# Point mutations in a nanobody against an NADH dehydrogenase subunit

The target is NADH dehydrogenase [ubiquinone] 1 alpha subcomplex subunit 2 from Echinostomatoidea.

Target sequence: MSTTMASLAKFGPKVKELRILLSPSAVSSKGTREFLTKHYATLKRENPQLKFMIREAQGTSPKVYTRYEYGKEAMISLVDNSAEEVLEKIKDLSRC

Starting nanobody, numbered sequentially: QVQLVESGGGSVQAGGSLRLSCAASGSTSSIEEMGWFRQAPGKEREGVAALFIKVGTTYYADSVKGRFTVSLDNAKNTVYLQMNSLKPEDTALYYCAAIAFVPIRPGEYELKIYWGQGTQVTVSA

Predicted complex (target, then binder):
Amino acid sequence: MSTTMASLAKFGPKVKELRILLSPSAVSSKGTREFLTKHYATLKRENPQLKFMIREAQGTSPKVYTRYEYGKEAMISLVDNSAEEVLEKIKDLSRC
Amino acid sequence: QVQLVESGGGSVQAGGSLRLSCAASGSTSSIEEMGWFRQAPGKEREGVAALFIKVGTTYYADSVKGRFTVSLDNAKNTVYLQMNSLKPEDTALYYCAAIAFVPIRPGEYELKIYWGQGTQVTVSA
């Protein structure tokens, strides 16, 4: 019934924004949709300072942008990743 | 926009009980999760308990599991924290929090967290 609060991915103060883009229907975004459904609240609760943006658009490939201090950005593709693979990529981003 | 107002804080002796309330107003249909954080003097704010609105799943910090219960009254848009077997280390300013999807433009959302002003809980030995 009740679940213990667990750490999923904690981002340091240098990471300012996480932006996830995906298709609402395409198969290539299925894992990204599943990842968001399962983990969005835990990620936000664990990272209240992190601006967390989600954009759904037909025809877009799934990807995550990370914005750092001084306007630096990085992008990682999430095409055809499972929810677990997306989670691992997000964890890797949090370690940077 | 979501506004949160906490109440129910106070002073009790160790072993006692308190019930906190947090009433939500504004764009309450956008709320996905409500919960409680606390901050003791000189410490970082930490999560205490949370409830996912749609499915009713509850989450607790290890330090409060078994003693605290979070619950929701949907009709009043109010989340409660029942705190039993209170210990001096539970002394803190308790904050209500709500996590919501906020539309920025069609198809684009920000996942935001909203905070109450806090209600003090003091547990004396």

All structures and binding changes are computed rather than measured.

## p.Leu111Phe

The CDR3 mutation p.Leu111Phe is expected to weaken the complex greatly. Leu111 rests against target Tyr40, Lys44 and Phe52 and forms a backbone hydrogen bond with the last. The candidate cannot be placed reliably, perhaps because the ring crowds this site.

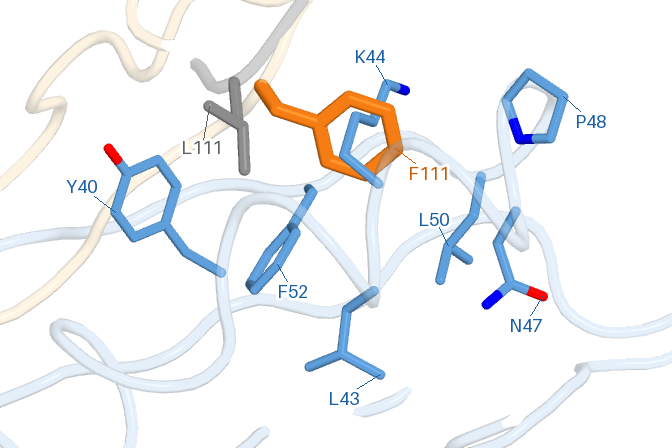
p.Leu111Phe overlaid on the earlier pose near target Tyr40, Lys44 and Phe52, with the old side chain gray, the new orange and target residues blue. In every panel, a dashed line is a polar contact in that particular model; only those that persist from model to model count as bonds in the text.

## p.Gly107Ile

The computed verdict on p.Gly107Ile is strongly detrimental. Gly107 in CDR3 hydrogen-bonds to target Glu56, backbone to backbone. Isoleucine yields no dependable complex, suggesting that this pairing needs glycine's small size or flexibility.

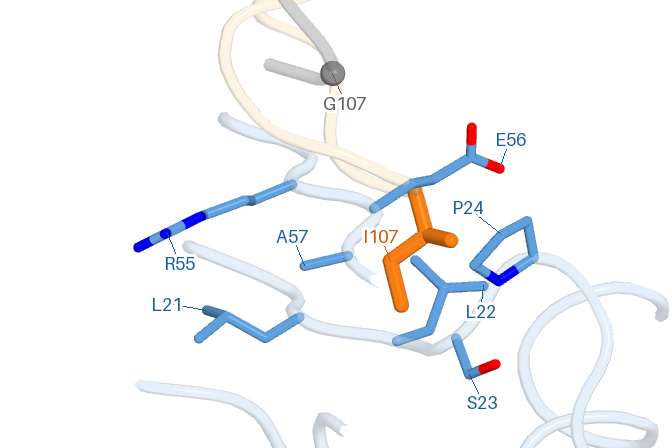
p.Gly107Ile overlaid on the earlier pose near target Arg55 and Glu56.

## p.Tyr59His

Next to the best design so far, p.Tyr59His is predicted to bind about equally well. Tyr59 in CDR2 touches target Thr3. Histidine keeps that contact and adds a hydrogen bond to Thr3, without evident benefit.

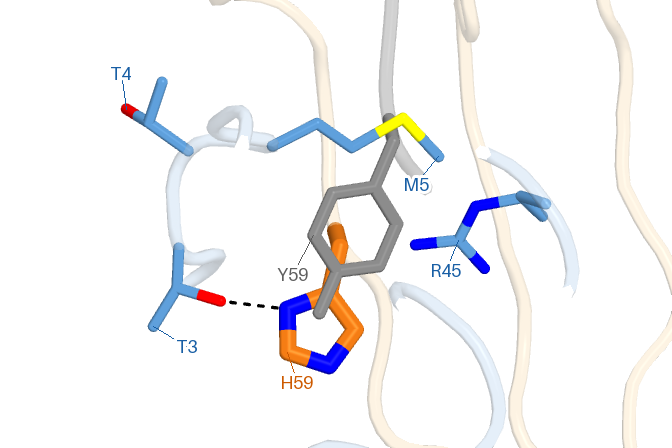
p.Tyr59His beside target Thr3 and Met5.

## p.Ile104Asp/p.Ile113Val

After p.Ile104Asp/p.Ile113Val in CDR3, the binder is predicted to bind more loosely. Asp104 meets target Met53, which isoleucine only grazes, and Val113 retains the contacts with target Lys44 and Pro48. A charge beside methionine or a shorter side chain could be costly, but the two effects cannot be separated.

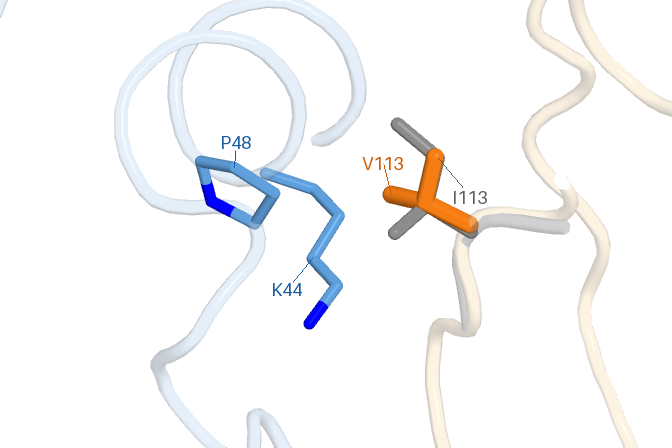
p.Ile113Val beside target Lys44 and Pro48.

## p.Glu108Trp

Introducing p.Glu108Trp loosens the predicted grip on the target. Glu108 in CDR3 forms a salt bridge with target Arg19 and lies against target Met53 and Arg55. Tryptophan touches all three but loses the bridge, and its bulky ring may suit this positively charged patch poorly.

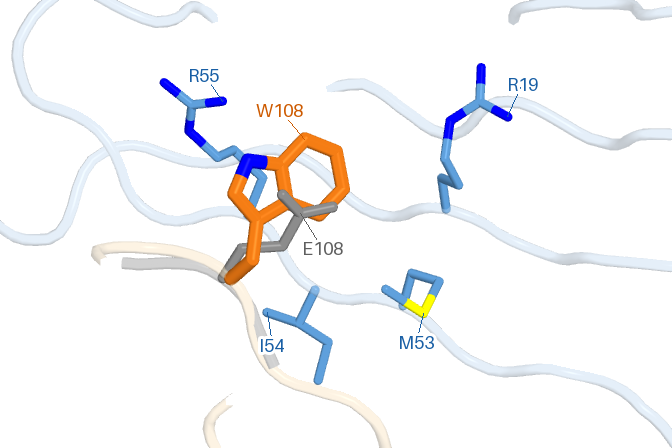
p.Glu108Trp among target Arg19, Met53 and Arg55.

## p.Phe52Asn/p.Ile53Val

With p.Phe52Asn/p.Ile53Val in CDR2, the modelled binder appears to bind more tightly. Binder Phe52 rests on target Ala41, whereas asparagine only brushes target Tyr40. Neither residue at binder position 53 makes a lasting contact, and framework Asp62 loses its hydrogen bond to target Thr4. The contacts do not explain the gain. Both mutations are carried forward.

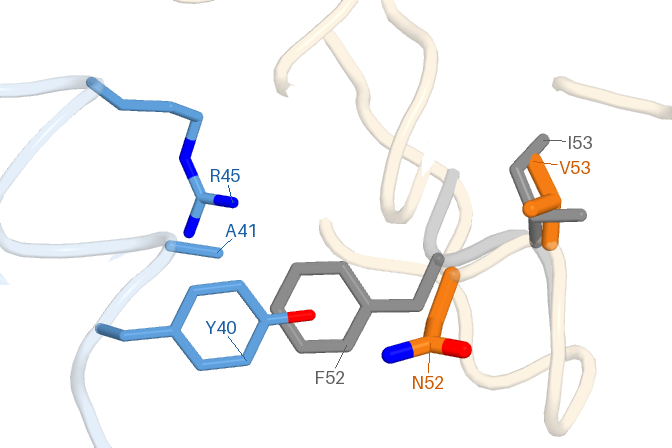
p.Phe52Asn/p.Ile53Val near target Tyr40 and Ala41.

## p.Glu108Gly

p.Glu108Gly is expected to weaken the complex severely, and no reliable arrangement emerges. Glycine removes the side chain that reaches target Arg19, Met53 and Arg55, and it may also make CDR3 too flexible.

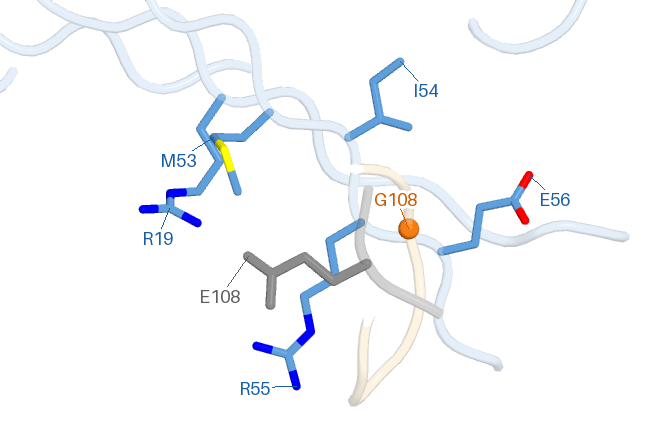
p.Glu108Gly overlaid on the earlier pose near target Arg19, Met53 and Arg55.

## p.Tyr109Ile/p.Glu110Val

The model judges p.Tyr109Ile/p.Glu110Val highly detrimental and finds no convincing complex. Tyr109 pairs its backbone with target Ile54, while Glu110 lies against target Lys51 and Met53. Two β-branched replacements may disturb how CDR3 fits this strand, although neither can be blamed individually.

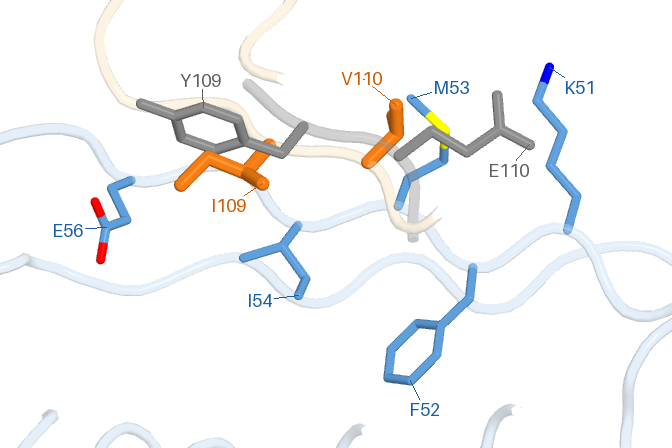
p.Tyr109Ile/p.Glu110Val overlaid on the earlier pose along target Lys51 to Ile54.

## p.Glu33Leu

Compared with the best design so far, p.Glu33Leu is predicted to bind far worse. Glu33 in CDR1 touches target Ala41 and forms a salt bridge with target Arg45. The binder moves, and leucine instead meets target Leu36 and Thr37. Binder Glu32 loses target Tyr40, and the binder's own Arg45 approaches target Arg45, a potentially repulsive pairing. The salt bridge probably helps orient the binder.

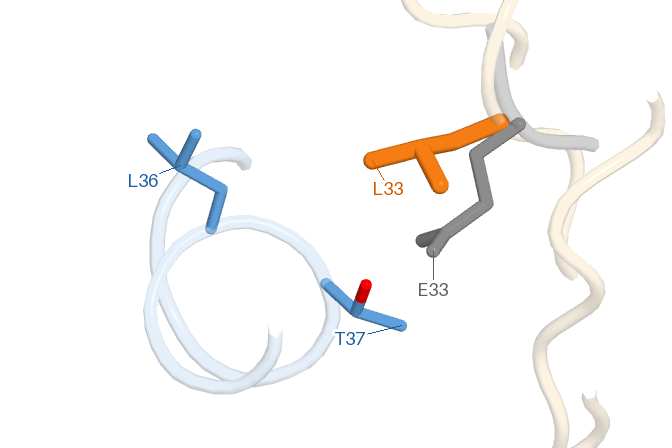
p.Glu33Leu near target Leu36 and Thr37, with the old binder overlaid on the new pose.

## p.Glu32Met

After p.Glu32Met in CDR1, the binder is expected to bind more tightly. Methionine gives up glutamate's hydrogen bond to target Tyr40 but stays against that residue, and binder Asp62 regains its bond to target Thr4. A nonpolar chain may be easier to bury beside the ring than a charge. The mutation is retained.

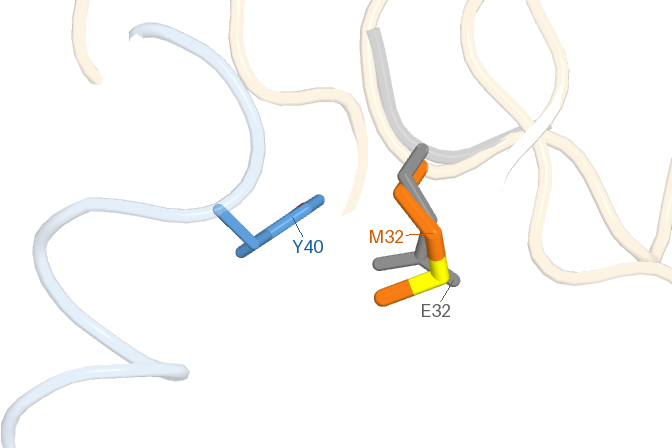
p.Glu32Met beside target Tyr40.

## p.Met32Thr/p.Gly107Pro

Adding p.Met32Thr/p.Gly107Pro greatly loosens the modelled grip, leaving the binder's position uncertain. Threonine shortens the side chain facing target Tyr40. Proline stiffens the backbone that pairs with target Glu56 and has no amide hydrogen to donate. The result fits a need for glycine at 107, though either mutation could contribute.

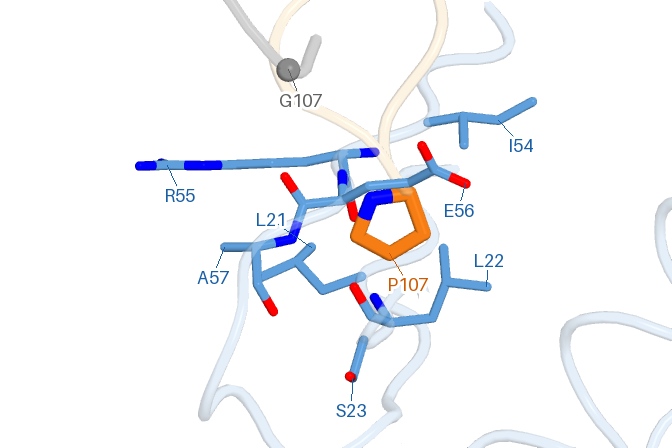
p.Gly107Pro overlaid on the earlier pose near target Arg55 and Glu56.

## p.Tyr59His

With p.Tyr59His on the updated background, the binder appears to bind about as tightly in the prediction. Tyrosine now touches target Thr3 and Met5. Histidine keeps the Met5 contact and hydrogen-bonds to Thr3, so either ring seems adequate here.

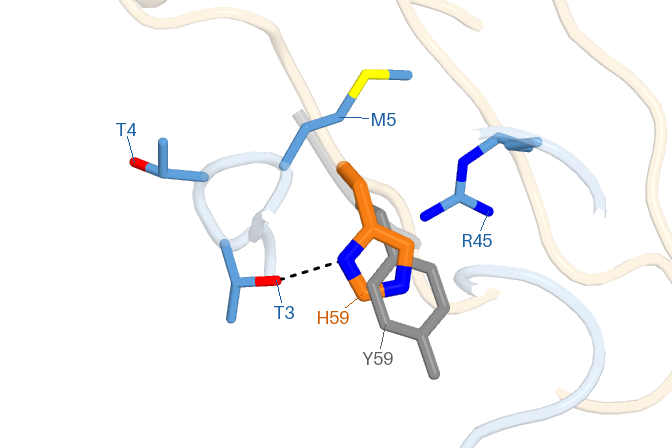
p.Tyr59His near target Thr3, Thr4 and Met5.

## p.Ile104Val

p.Ile104Val is expected to leave the strength of the complex essentially unchanged. Valine sits against target Met53, which isoleucine scarcely reaches, but this closer nonpolar contact seems to add little.

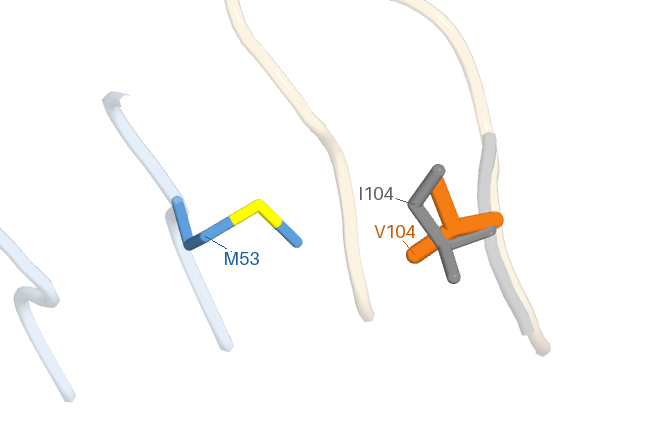
p.Ile104Val beside target Met53.

## p.Leu111Gly

The computed verdict on p.Leu111Gly is strongly beneficial. Glycine keeps the backbone bond to target Phe52 but gives up leucine's packing there and its contacts with target Tyr40 and Lys44.

The binder settles differently. Its Met32 moves from target Tyr40 to Thr37, its Glu33 gains a hydrogen bond to target Thr42, and its Asn52 gains one to the target Thr37 backbone. A salt bridge between binder Glu44 and target Lys10 is lost. Given the phenylalanine result, bulk at 111 plausibly obstructs this fit. The candidate becomes the best design so far.

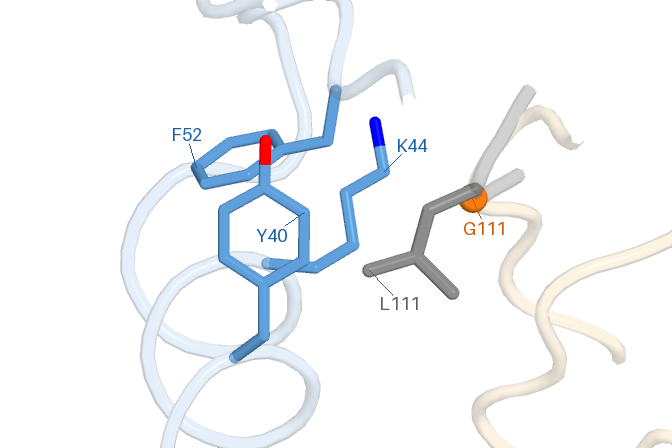
p.Leu111Gly near target Tyr40, Lys44 and Phe52.

## p.Tyr109Val

Relative to the best design so far, p.Tyr109Val is predicted to bind worse. Valine preserves both the backbone bond and the packing with target Ile54. Although new contacts form elsewhere, binder Met32, Glu33 and Phe101 lose those with target Thr37, Thr42 and Ala41, respectively. Tyrosine may support the wider fit indirectly.

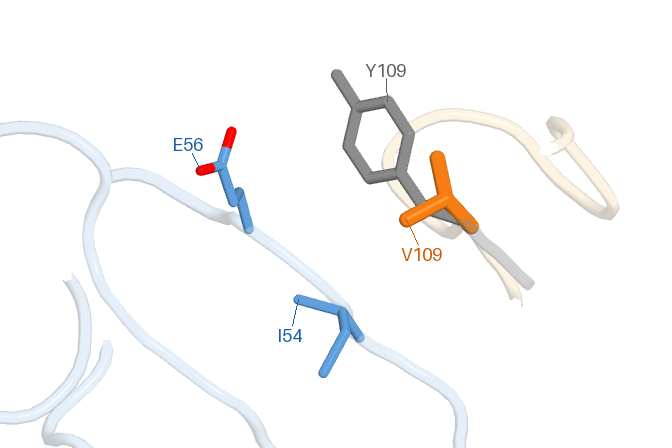
p.Tyr109Val near target Ile54 and Glu56.

## p.Glu33Met

After p.Glu33Met, the binder is predicted to bind far more loosely, and the model offers no trustworthy placement. Methionine cannot replace the salt bridge to target Arg45 and is a poor hydrogen-bond partner for target Thr42. As with leucine, a nonpolar residue seems unsuited to this site.

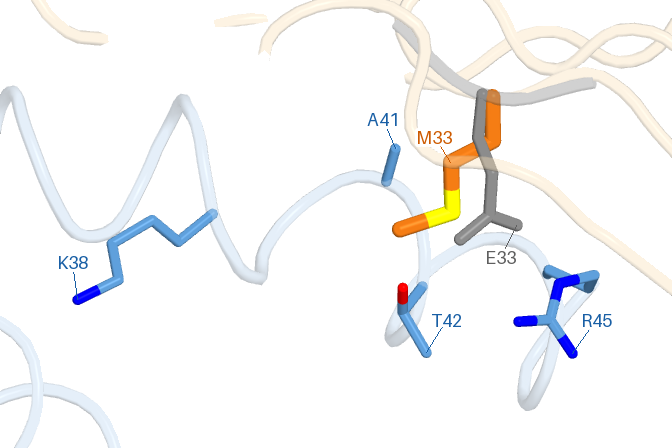
p.Glu33Met overlaid on the earlier pose near target Thr42 and Arg45.

## p.Phe101Asp

Introducing p.Phe101Asp weakens the predicted hold on the target. Phe101 in CDR3 nestles among target Tyr40, Ala41, Phe52 and Ile54, whereas aspartate only skims Tyr40 and Ile54. Binder Glu33 also loses its bond to target Thr42. A short, charged side chain probably leaves this hydrophobic patch poorly covered.

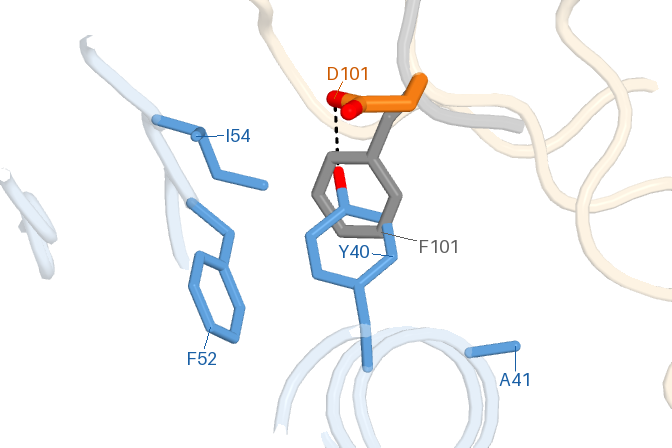
p.Phe101Asp among target Tyr40, Ala41, Phe52 and Ile54.

## p.Glu108Gln

With p.Glu108Gln, the modelled binder appears to bind about as tightly, and glutamate stays. Glutamine touches target Arg55 but loses the Arg19 salt bridge and the Met53 contact. Taken with tryptophan and glycine on earlier backgrounds, this suggests that size and polarity matter more here than charge.

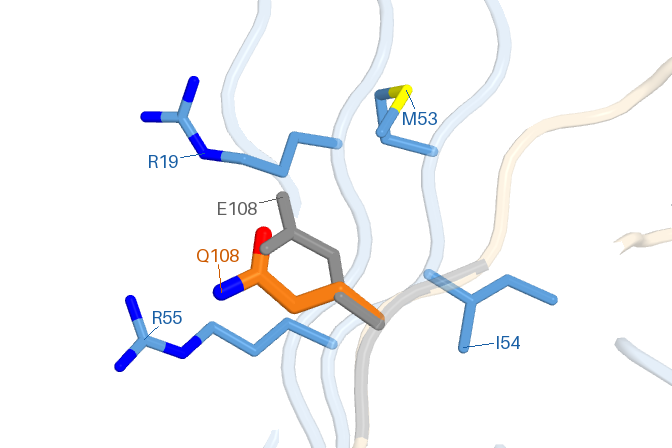
p.Glu108Gln near target Arg19, Met53 and Arg55.

## Final design and target preferences

The best design overall carries p.Glu32Met/p.Phe52Asn/p.Ile53Val/p.Leu111Gly. Its interface is modelled with confidence, and it is predicted to bind far better than the starting nanobody.

Final sequence: QVQLVESGGGSVQAGGSLRLSCAASGSTSSIMEMGWFRQAPGKEREGVAALNVKVGTTYYADSVKGRFTVSLDNAKNTVYLQMNSLKPEDTALYYCAAIAFVPIRPGEYEGKIYWGQGTQVTVSA

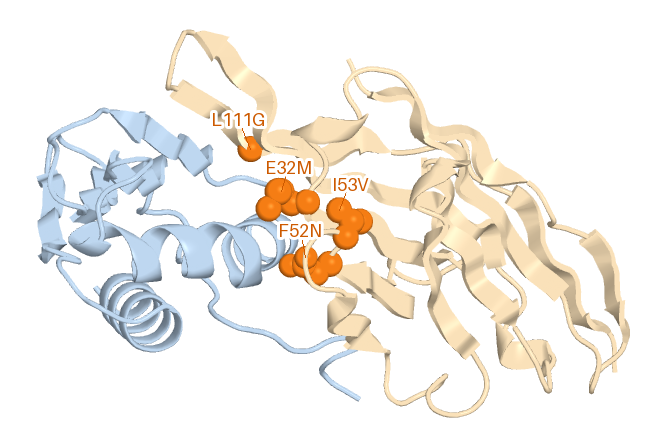
The final complex, with the target pale blue, the binder pale orange and the side chains that differ from the start as orange spheres.

The predictions favor a CDR3 that pairs its backbone with the target strand, joining binder Gly107, Tyr109 and Gly111 to target Glu56, Ile54 and Phe52, respectively. Along this stretch they favor glycine at 107 and 111, tyrosine over valine at 109, and a medium-sized polar residue, glutamate or glutamine, at 108.

Against the target helix, they favor glutamate at binder position 33 for target Arg45 and Thr42, and a large hydrophobic residue at 101 for the patch between helix and strand. Methionine is preferred to glutamate at 32, and Asn52 and Val53 are supported only as a pair. Binder position 59 tolerates histidine, and 104 tolerates valine.

The predictions argue against added bulk at binder positions 107 and 111, tryptophan or glycine at 108, nonpolar residues at 33 and aspartate at 101.